Substitutions in a minibinder against a DUF3219 domain-containing protein

The target is a DUF3219 domain-containing protein from Bacillaceae.

Target sequence: MKQNLFINDFKIEAEQIMHQFVEKDGRKVNKLTIDFIVSHEDYHDVTTLLYKNNFDVKVPDSNLSFQAKISNYATSITNLYEENSKGTFHLELQEM

Starting binder sequence: DEERERIREEIEETKILLRILVKIYISLLKQLAKQSKDVSVEITKNPDGSLSIIISVPANSPSFKSVITLDSIFVRLKSILNKRIKKLEKKLQ

Backbone model:
Amino acid sequence: MKQNLFINDFKIEAEQIMHQFVEKDGRKVNKLTIDFIVSHEDYHDVTTLLYKNNFDVKVPDSNLSFQAKISNYATSITNLYEENSKGTFHLELQEM
Amino acid sequence: DEERERIREEIEETKILLRILVKIYISLLKQLAKQSKDVSVEITKNPDGSLSIIISVPANSPSFKSVITLDSIFVRLKSILNKRIKKLEKKLQ
């Protein structure tokens, strides 16, 4: 089921959002693992956005809003030589 | 005619640049993965013969920003070259 999230006010329709709490310095903090698809047309804007170190993350359907950093980044790009290639992004975001 | 032949030459030159871009991207990522064991690069041949690539890097890797930068540059340049080819092909119609 696709859900909307916003990273620095950039809207992303995620294929999957997994939310969990993890422990940091004795505190419970938010962690999101998200998967989303980006066409080659939008890929540049998304990768440029994710180059930043700090992110405002909002998930309206879950009433989540927090500051985060990326803990893990993975991508796959299908059909490298083809015009209609697209990227699948797997991001792990952890509350700062 | 001369205009159509010029357009066909531009398309071919741009396709050559696109193939060079992909080869450079793969080479740089493989070199980065050789220098940093935190970077994983996997190239897969799809059933239709096309190639796909999977890249993974943890955020605490010293190569983290380099991977993101390479991905951003590659996808941007690839999009520009593909759009140019498409625009030129429409002129031949």

All structures and effects on binding described here are computational predictions and have not been tested by experiment.

1. With p.Ile55Thr + p.Lys86Arg in place, the binder is predicted to outperform its parent, the starting design. Binder position 55, in the second strand, hydrogen-bonds through its backbone to target Thr75, and threonine preserves this pairing with a similarly β-branched but more polar side chain. In the second helix, Arg86 keeps the salt bridge that lysine makes with target Glu83, although the packing against that residue lapses. Binder Asp71 also gains contact with target Tyr43. These small changes do not show which substitution helps. Both are carried forward.

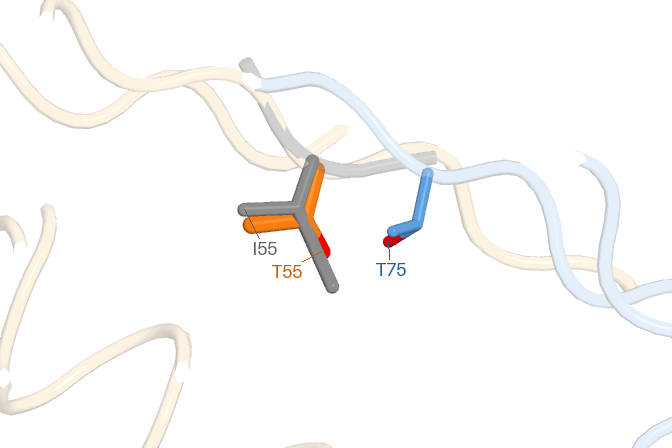
The p.Ile55Thr site beside target Thr75, with the old side chain in gray, the new one in orange and the target in blue. Dashes in these pictures mark polar contacts in a single prediction; the text goes by what most predictions agree on, which may be fewer bonds.

2. Introducing p.Ala59Gly greatly increases the predicted affinity for the target. In the loop after the binder's second strand, Ala59 rests against target Ile70 and Ser71 and forms a backbone hydrogen bond with Ser71. Glycine keeps the bond and gives up the packing, so added contact cannot explain the gain. Its wider range of backbone conformations may let the end of the strand meet the target with less strain. This mutant becomes the parent.

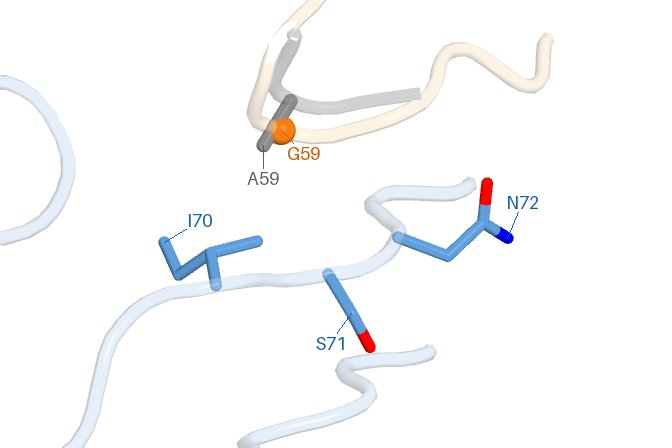
The p.Ala59Gly site with target Ile70, Ser71 and Asn72.

3. The affinity of the p.Lys65Gln + p.Ile68Tyr mutant is estimated to be far lower than that of the parent. Both positions lie in the binder's second helix. Gln65 sits closer to target Tyr51 than lysine does. Tyr68 retains the contacts of isoleucine with target Thr47, Tyr51 and Tyr73, reaches Leu50, and hydrogen-bonds to the backbone of Val46 and Thr47. However, binder Ser56 loses its bond to target Asn72, and binder Phe64 loses contact with target Ile70. The larger ring may displace neighboring parts of the interface, though its effect is not separated from that of Gln65. The parent is retained.

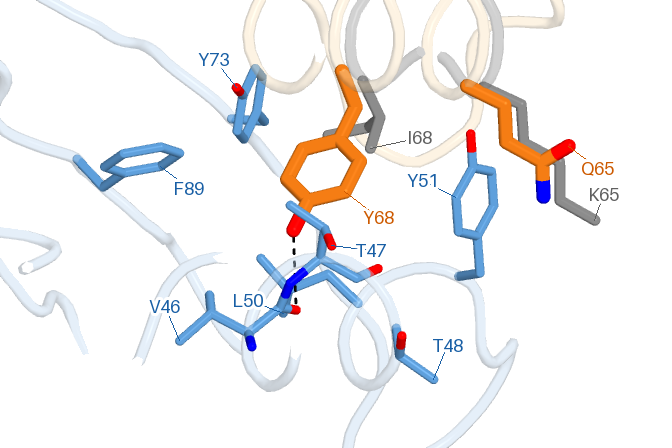
The p.Ile68Tyr and p.Lys65Gln sites with target residues including Thr47, Leu50, Tyr51 and Tyr73.

4. With p.Leu51Ile + p.Ile54Gln, the binder is expected to roughly match the parent. In the second strand, Ile51 reproduces the backbone bonds of leucine to target Asn79 and Leu80 and its packing against Tyr81. Gln54, like isoleucine, lies against target Ser76, suggesting that this position need not be hydrophobic. A hydrogen bond from binder Asp71 to target Thr75 disappears at no evident cost. Neither substitution is kept.

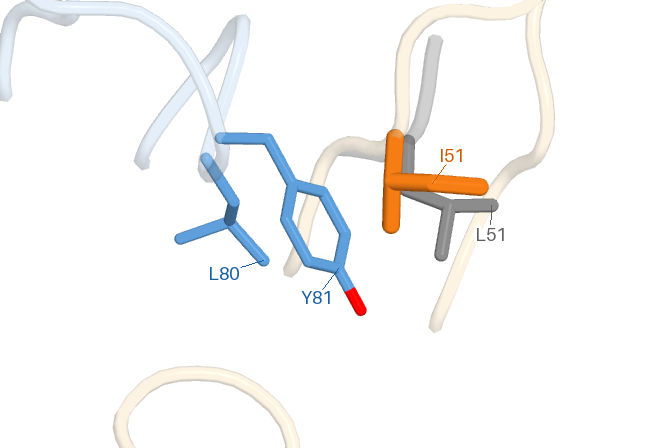
The p.Leu51Ile site with target Leu80 and Tyr81.

5. Introducing p.Phe74Lys + p.Ser79Glu sharply decreases the predicted affinity. In the parent's second helix, Phe74 nestles against target Ile77 and Leu80, while Ser79 only grazes target His40. The mutant cannot be placed reliably on the target, so its contacts are unknown. Putting a charge against two aliphatic side chains is a plausible cause, but this pair alone cannot assign the loss to either substitution. Both are discarded.

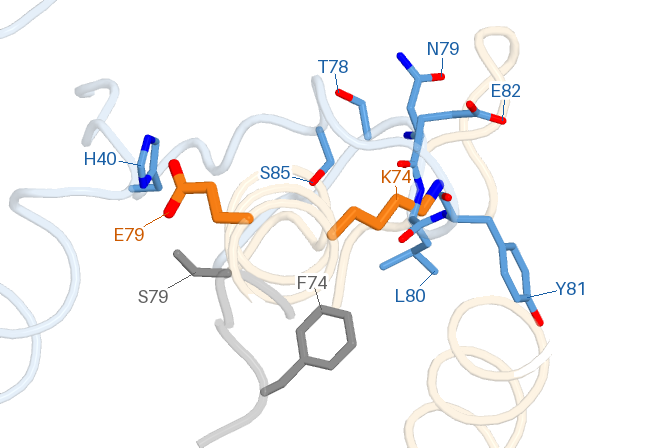
The p.Phe74Lys and p.Ser79Glu sites, superimposed on the parent's pose, with target residues including His40, Leu80 and Tyr81.

6. The affinity of the p.Tyr25Arg mutant is estimated to be lower than the parent's. Tyr25, in the binder's first helix, covers target Ile77, which arginine hardly reaches. Binder Phe74 also loses its contacts with target Ile77 and Leu80, and binder Ser56 its bond to target Asn72. The aromatic ring probably helps organize a hydrophobic cluster that a flexible, charged side chain supports poorly. Tyr25 is retained.

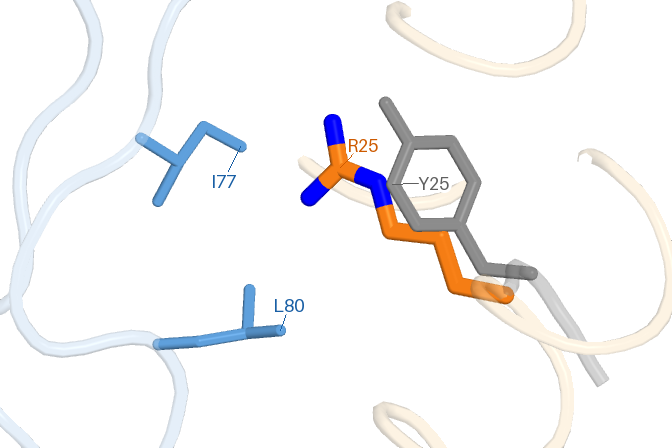
The p.Tyr25Arg site with target Ile77 and Leu80.

7. With p.Phe64Glu + p.Asn82Ser, the binder is predicted to perform about as well as the parent. Early in the second helix, Phe64 lies against target Ile70 and Tyr73, whereas glutamate only brushes Ile70. Farther along, Ser82 touches target Glu83 as asparagine does. Binder Lys65 gains hydrogen bonds to target Asn53 and the Tyr51 backbone, and binder Ile85 reaches Glu83, while the Thr69 bond to target Tyr51 and the Arg86 salt bridge are lost. These gains and losses may offset one another. The parent is unchanged.

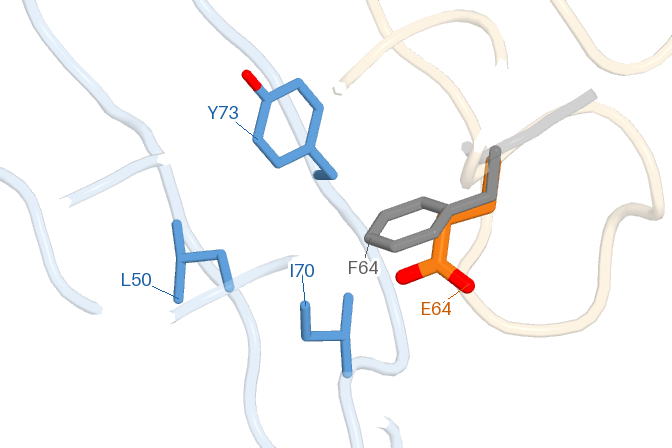
The p.Phe64Glu site with target Leu50, Ile70 and Tyr73.

8. Introducing p.Phe74Lys alone greatly decreases the predicted affinity. As in mutant 5, no dependable model of the complex emerges, so this substitution is sufficient for the loss and the effect of p.Ser79Glu remains unknown. Lysine would be costly to bury where the phenyl ring meets target Ile77 and Leu80, and might also disturb the binder's own core. Phe74 stays.

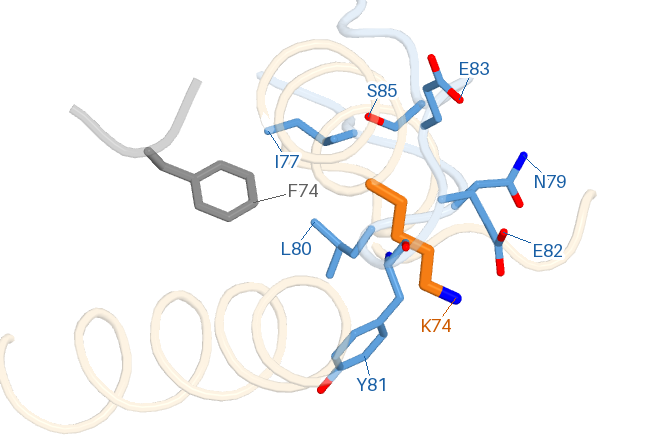
The p.Phe74Lys site, superimposed on the parent's pose, with target residues including Ile77, Leu80 and Tyr81.

9. The affinity of the p.Ser56Thr mutant is estimated to be close to that of the parent. Ser56, in the binder's second strand, hydrogen-bonds to target Asn72, whereas threonine instead leans against target Ala74. A small nonpolar contact appears able to replace the bond, or else neither contributes much. The substitution is not adopted.

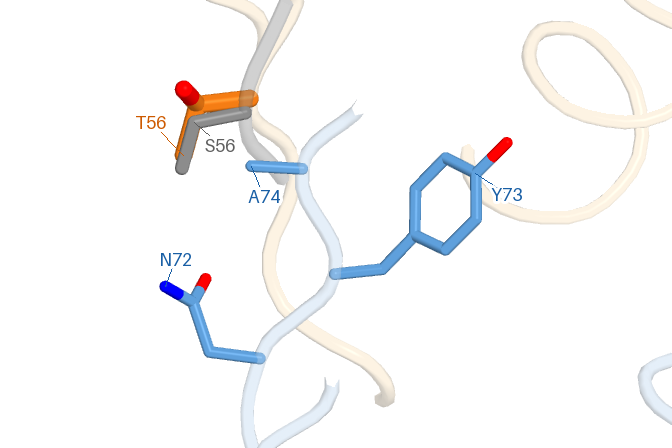
The p.Ser56Thr site with target Asn72, Tyr73 and Ala74.

10. With p.Ile26Thr + p.Ser56Met, the binder is predicted to underperform the parent. Ile26, in the first helix, rests against target Leu80, and the smaller, polar threonine makes only marginal contact. Met56 trades the bond to target Asn72 for contact with Ala74. Because the same trade is neutral in mutant 9, poorer coverage of Leu80 is the likelier cause, although the bulk of methionine could contribute. Both substitutions are dropped.

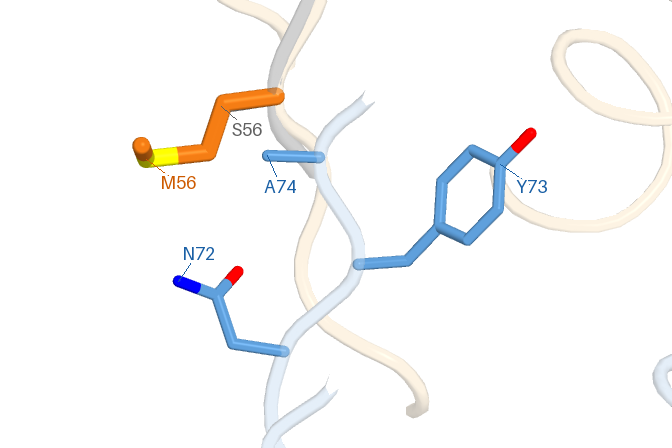
The p.Ser56Met site with target Asn72, Tyr73 and Ala74.

11. Introducing p.Asp1Ser + p.Thr69Ala leaves the predicted affinity essentially unchanged. The binder's N-terminal residue has no persistent contact with the target in either form. In the second helix, Ala69 lacks the hydroxyl with which threonine bonds to target Tyr51, while binder Leu51 gains contact with target Leu80. The bond to Tyr51 seems dispensable, as it does in mutant 7. The parent stands.

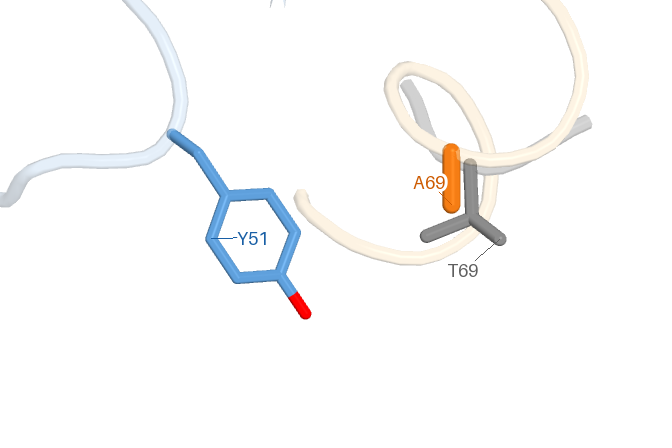
The p.Thr69Ala site with target Tyr51.

12. The affinity of the p.Lys78Ser + p.Glu89Lys mutant is estimated to be higher than that of the parent. Lys78, in the binder's second helix, hydrogen-bonds to target Ser85 and the backbone of Leu80 and Glu82. Serine gives up these bonds and simply sits against Leu80. Binder Leu18 now meets target Tyr81, Tyr25 meets Leu80, and Ser72 bonds to His44. In exchange, binder Ile26 loses contact with Leu80, Leu51 loses its backbone bond to that residue, and Ser50 its bond to target Asn79. A short side chain may let the target loop settle differently between the binder's helices. Position 89 makes no lasting contact, but its charge reversal could suit nearby target Glu82 and Glu83, so credit cannot be divided. This mutant becomes the parent.

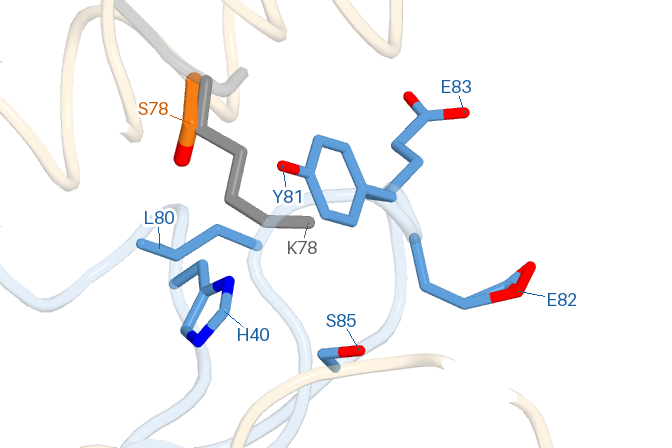
The p.Lys78Ser site with target residues including Leu80, Glu82 and Ser85.

13. With p.Val57Ile + p.Asp71Gln, the binder is predicted to fall far short of the parent. In the second strand, Ile57 keeps valine's backbone pairing and packing with target Tyr73. In the second helix, Gln71 keeps aspartate's hydrogen bond to Tyr73 and adds one to Thr75. Binder Ile53 and Ser56 gain contact with target Leu80 and Ala74, respectively, and Ser50 bonds to target Asn79 instead of lying against it. Binder Tyr25, however, separates from target Ile77 and Leu80. Enlarging both side chains around Tyr73 may shift the binder at the expense of that hydrophobic patch. Neither change is kept.

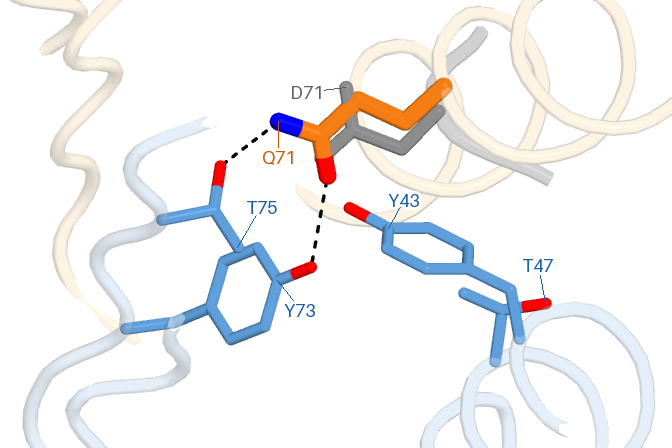
The p.Asp71Gln site with target Tyr43, Thr47, Tyr73 and Thr75.

14. Introducing p.Lys23Arg + p.Ser79Thr has little effect on the predicted affinity. Position 23, in the binder's first helix, stays positively charged and makes no stable target contact. In the second helix, Ser79 rests against target His40, while threonine lightly touches His40 and Glu41. Both conservative changes appear tolerated, and the parent is retained.

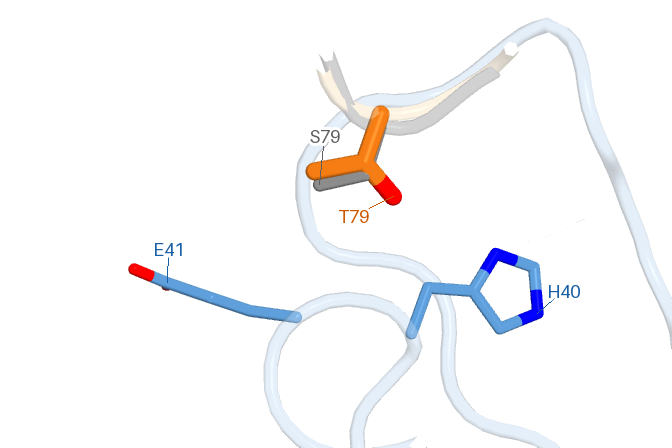
The p.Ser79Thr site with target His40 and Glu41.

15. The affinity of the p.Gly59Arg + p.Ser78Leu mutant is estimated to be much lower than the parent's. In the binder loop, Arg59 keeps the backbone bond to target Ser71, lies against Ile70 and Ser71, and hydrogen-bonds to Asn53 and the backbone of Tyr51 and Lys52. In the second helix, Leu78 makes less contact with target Leu80 than serine does, despite its size. Binder Ile53 and Thr69 gain interactions, but Tyr25, Ser50 and Phe64 lose their packing against target Leu80, Asn79 and Ile70, respectively. Together with mutants 2 and 12, this suggests that small residues suit these sites, although either substitution could dominate the loss. Both are rejected.

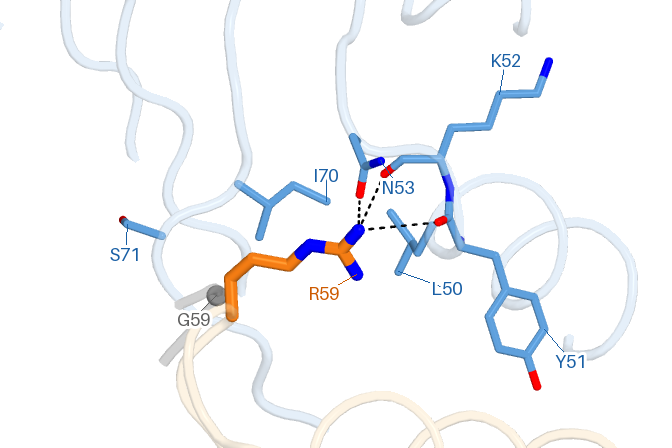
The p.Gly59Arg site with target residues including Tyr51, Lys52, Asn53, Ile70 and Ser71.

16. With p.Ser52Ala + p.Ile54Val, the binder is expected to perform much like the parent. In the second strand, position 52 only skims the target around Ile77 and Thr78 in either form, and Val54 maintains isoleucine's contact with target Ser76. Binder Ser50 exchanges packing against target Asn79 for a hydrogen bond. Binder Tyr25 loses contact with target Ile77 but keeps Leu80, so a partial loss at this patch appears tolerable. The parent is unchanged.

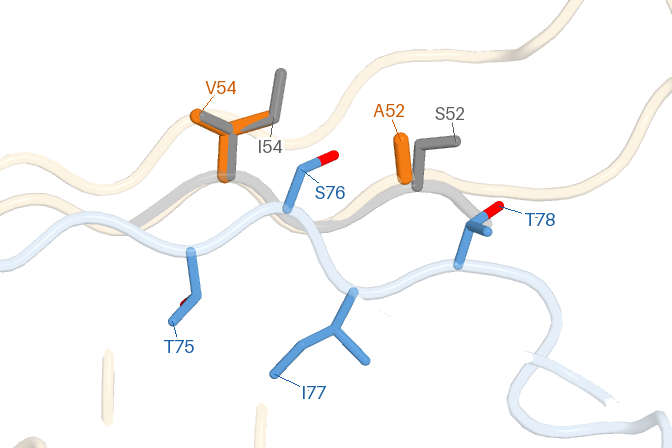
The p.Ile54Val and p.Ser52Ala sites with target Thr75, Ser76, Ile77 and Thr78.

17. Introducing p.Leu51Ile + p.Asp71Gln decreases the predicted affinity. Binder strand position 51 now has only glancing contacts around target Ile77 to Asn79, which isoleucine extends to Tyr81. Gln71 again adds a bond to target Thr75, and also lies against Tyr73. Binder Ile53 and Phe74 gain contact with target Leu80, and Asn82 bonds to the target Glu82 backbone. As in mutant 13, however, Tyr25 leaves Ile77 and Leu80, and Ser50 no longer rests against Asn79. Since p.Leu51Ile is tolerated in mutant 4, albeit on an earlier parent, p.Asp71Gln is the more likely cause, though it is never tested alone. Neither substitution is carried forward.

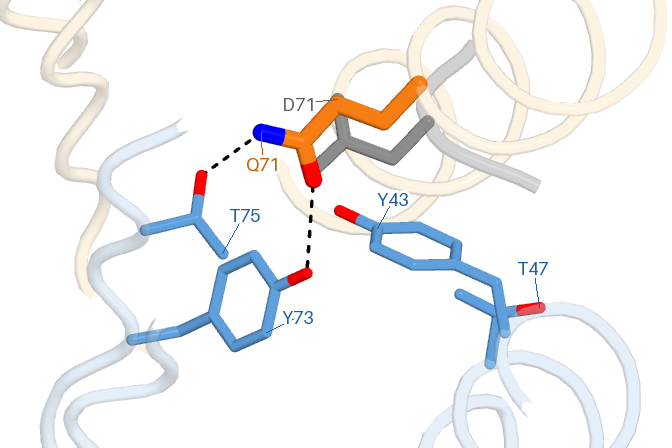
The p.Asp71Gln site with target Tyr43, Thr47, Tyr73 and Thr75.

The best design overall is mutant 12, which carries p.Ile55Thr + p.Ala59Gly + p.Lys78Ser + p.Lys86Arg + p.Glu89Lys. Its interface is modeled with confidence, and it is predicted to bind far better than the starting design.

Final binder sequence: DEERERIREEIEETKILLRILVKIYISLLKQLAKQSKDVSVEITKNPDGSLSIITSVPGNSPSFKSVITLDSIFVRLSSILNKRIRKLKKKLQ

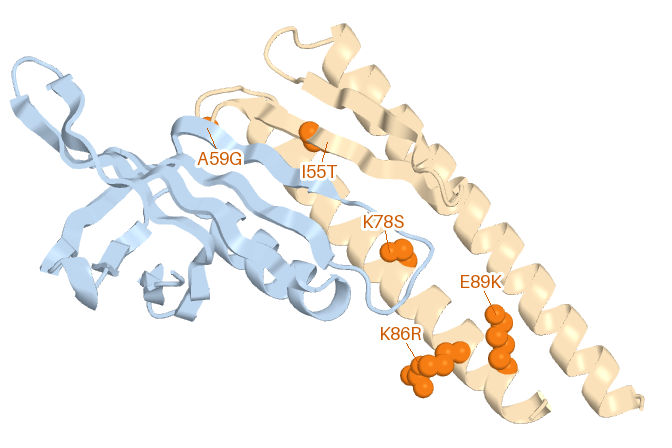
The final complex, with the target in pale blue, the binder in pale orange and the side chains that differ from the start as orange spheres.

The predictions favor a binder that pairs a strand with the target's Ser71 to Ile77 edge, through backbone bonds from binder Ile53, Thr55, Val57 and Gly59. Glycine at 59 gives the clearest single gain, while positions 52, 54 and 56 tolerate some variation. Target Ile77, Leu80 and Tyr81 call for nonpolar or aromatic partners, supplied by binder Leu18, Val22 and Tyr25. Phe74 and, less certainly, Ile26 also appear worth preserving, although their direct contacts fade in the final model.

Along the second helix, the favored design sets binder Ile68 against target Thr47, Leu50 and Tyr73, with a short Asp71 bonded to Tyr73, a small Ser78 beside Leu80, and a basic residue at 86 opposite Glu83. The models argue against positive charge at binder positions 25 and 74 and, from paired substitutions only, against larger side chains at 59, 68, 71 and 78. Extra hydrogen bonds do not rescue those bulkier mutants, each of which loses hydrophobic packing elsewhere in the interface.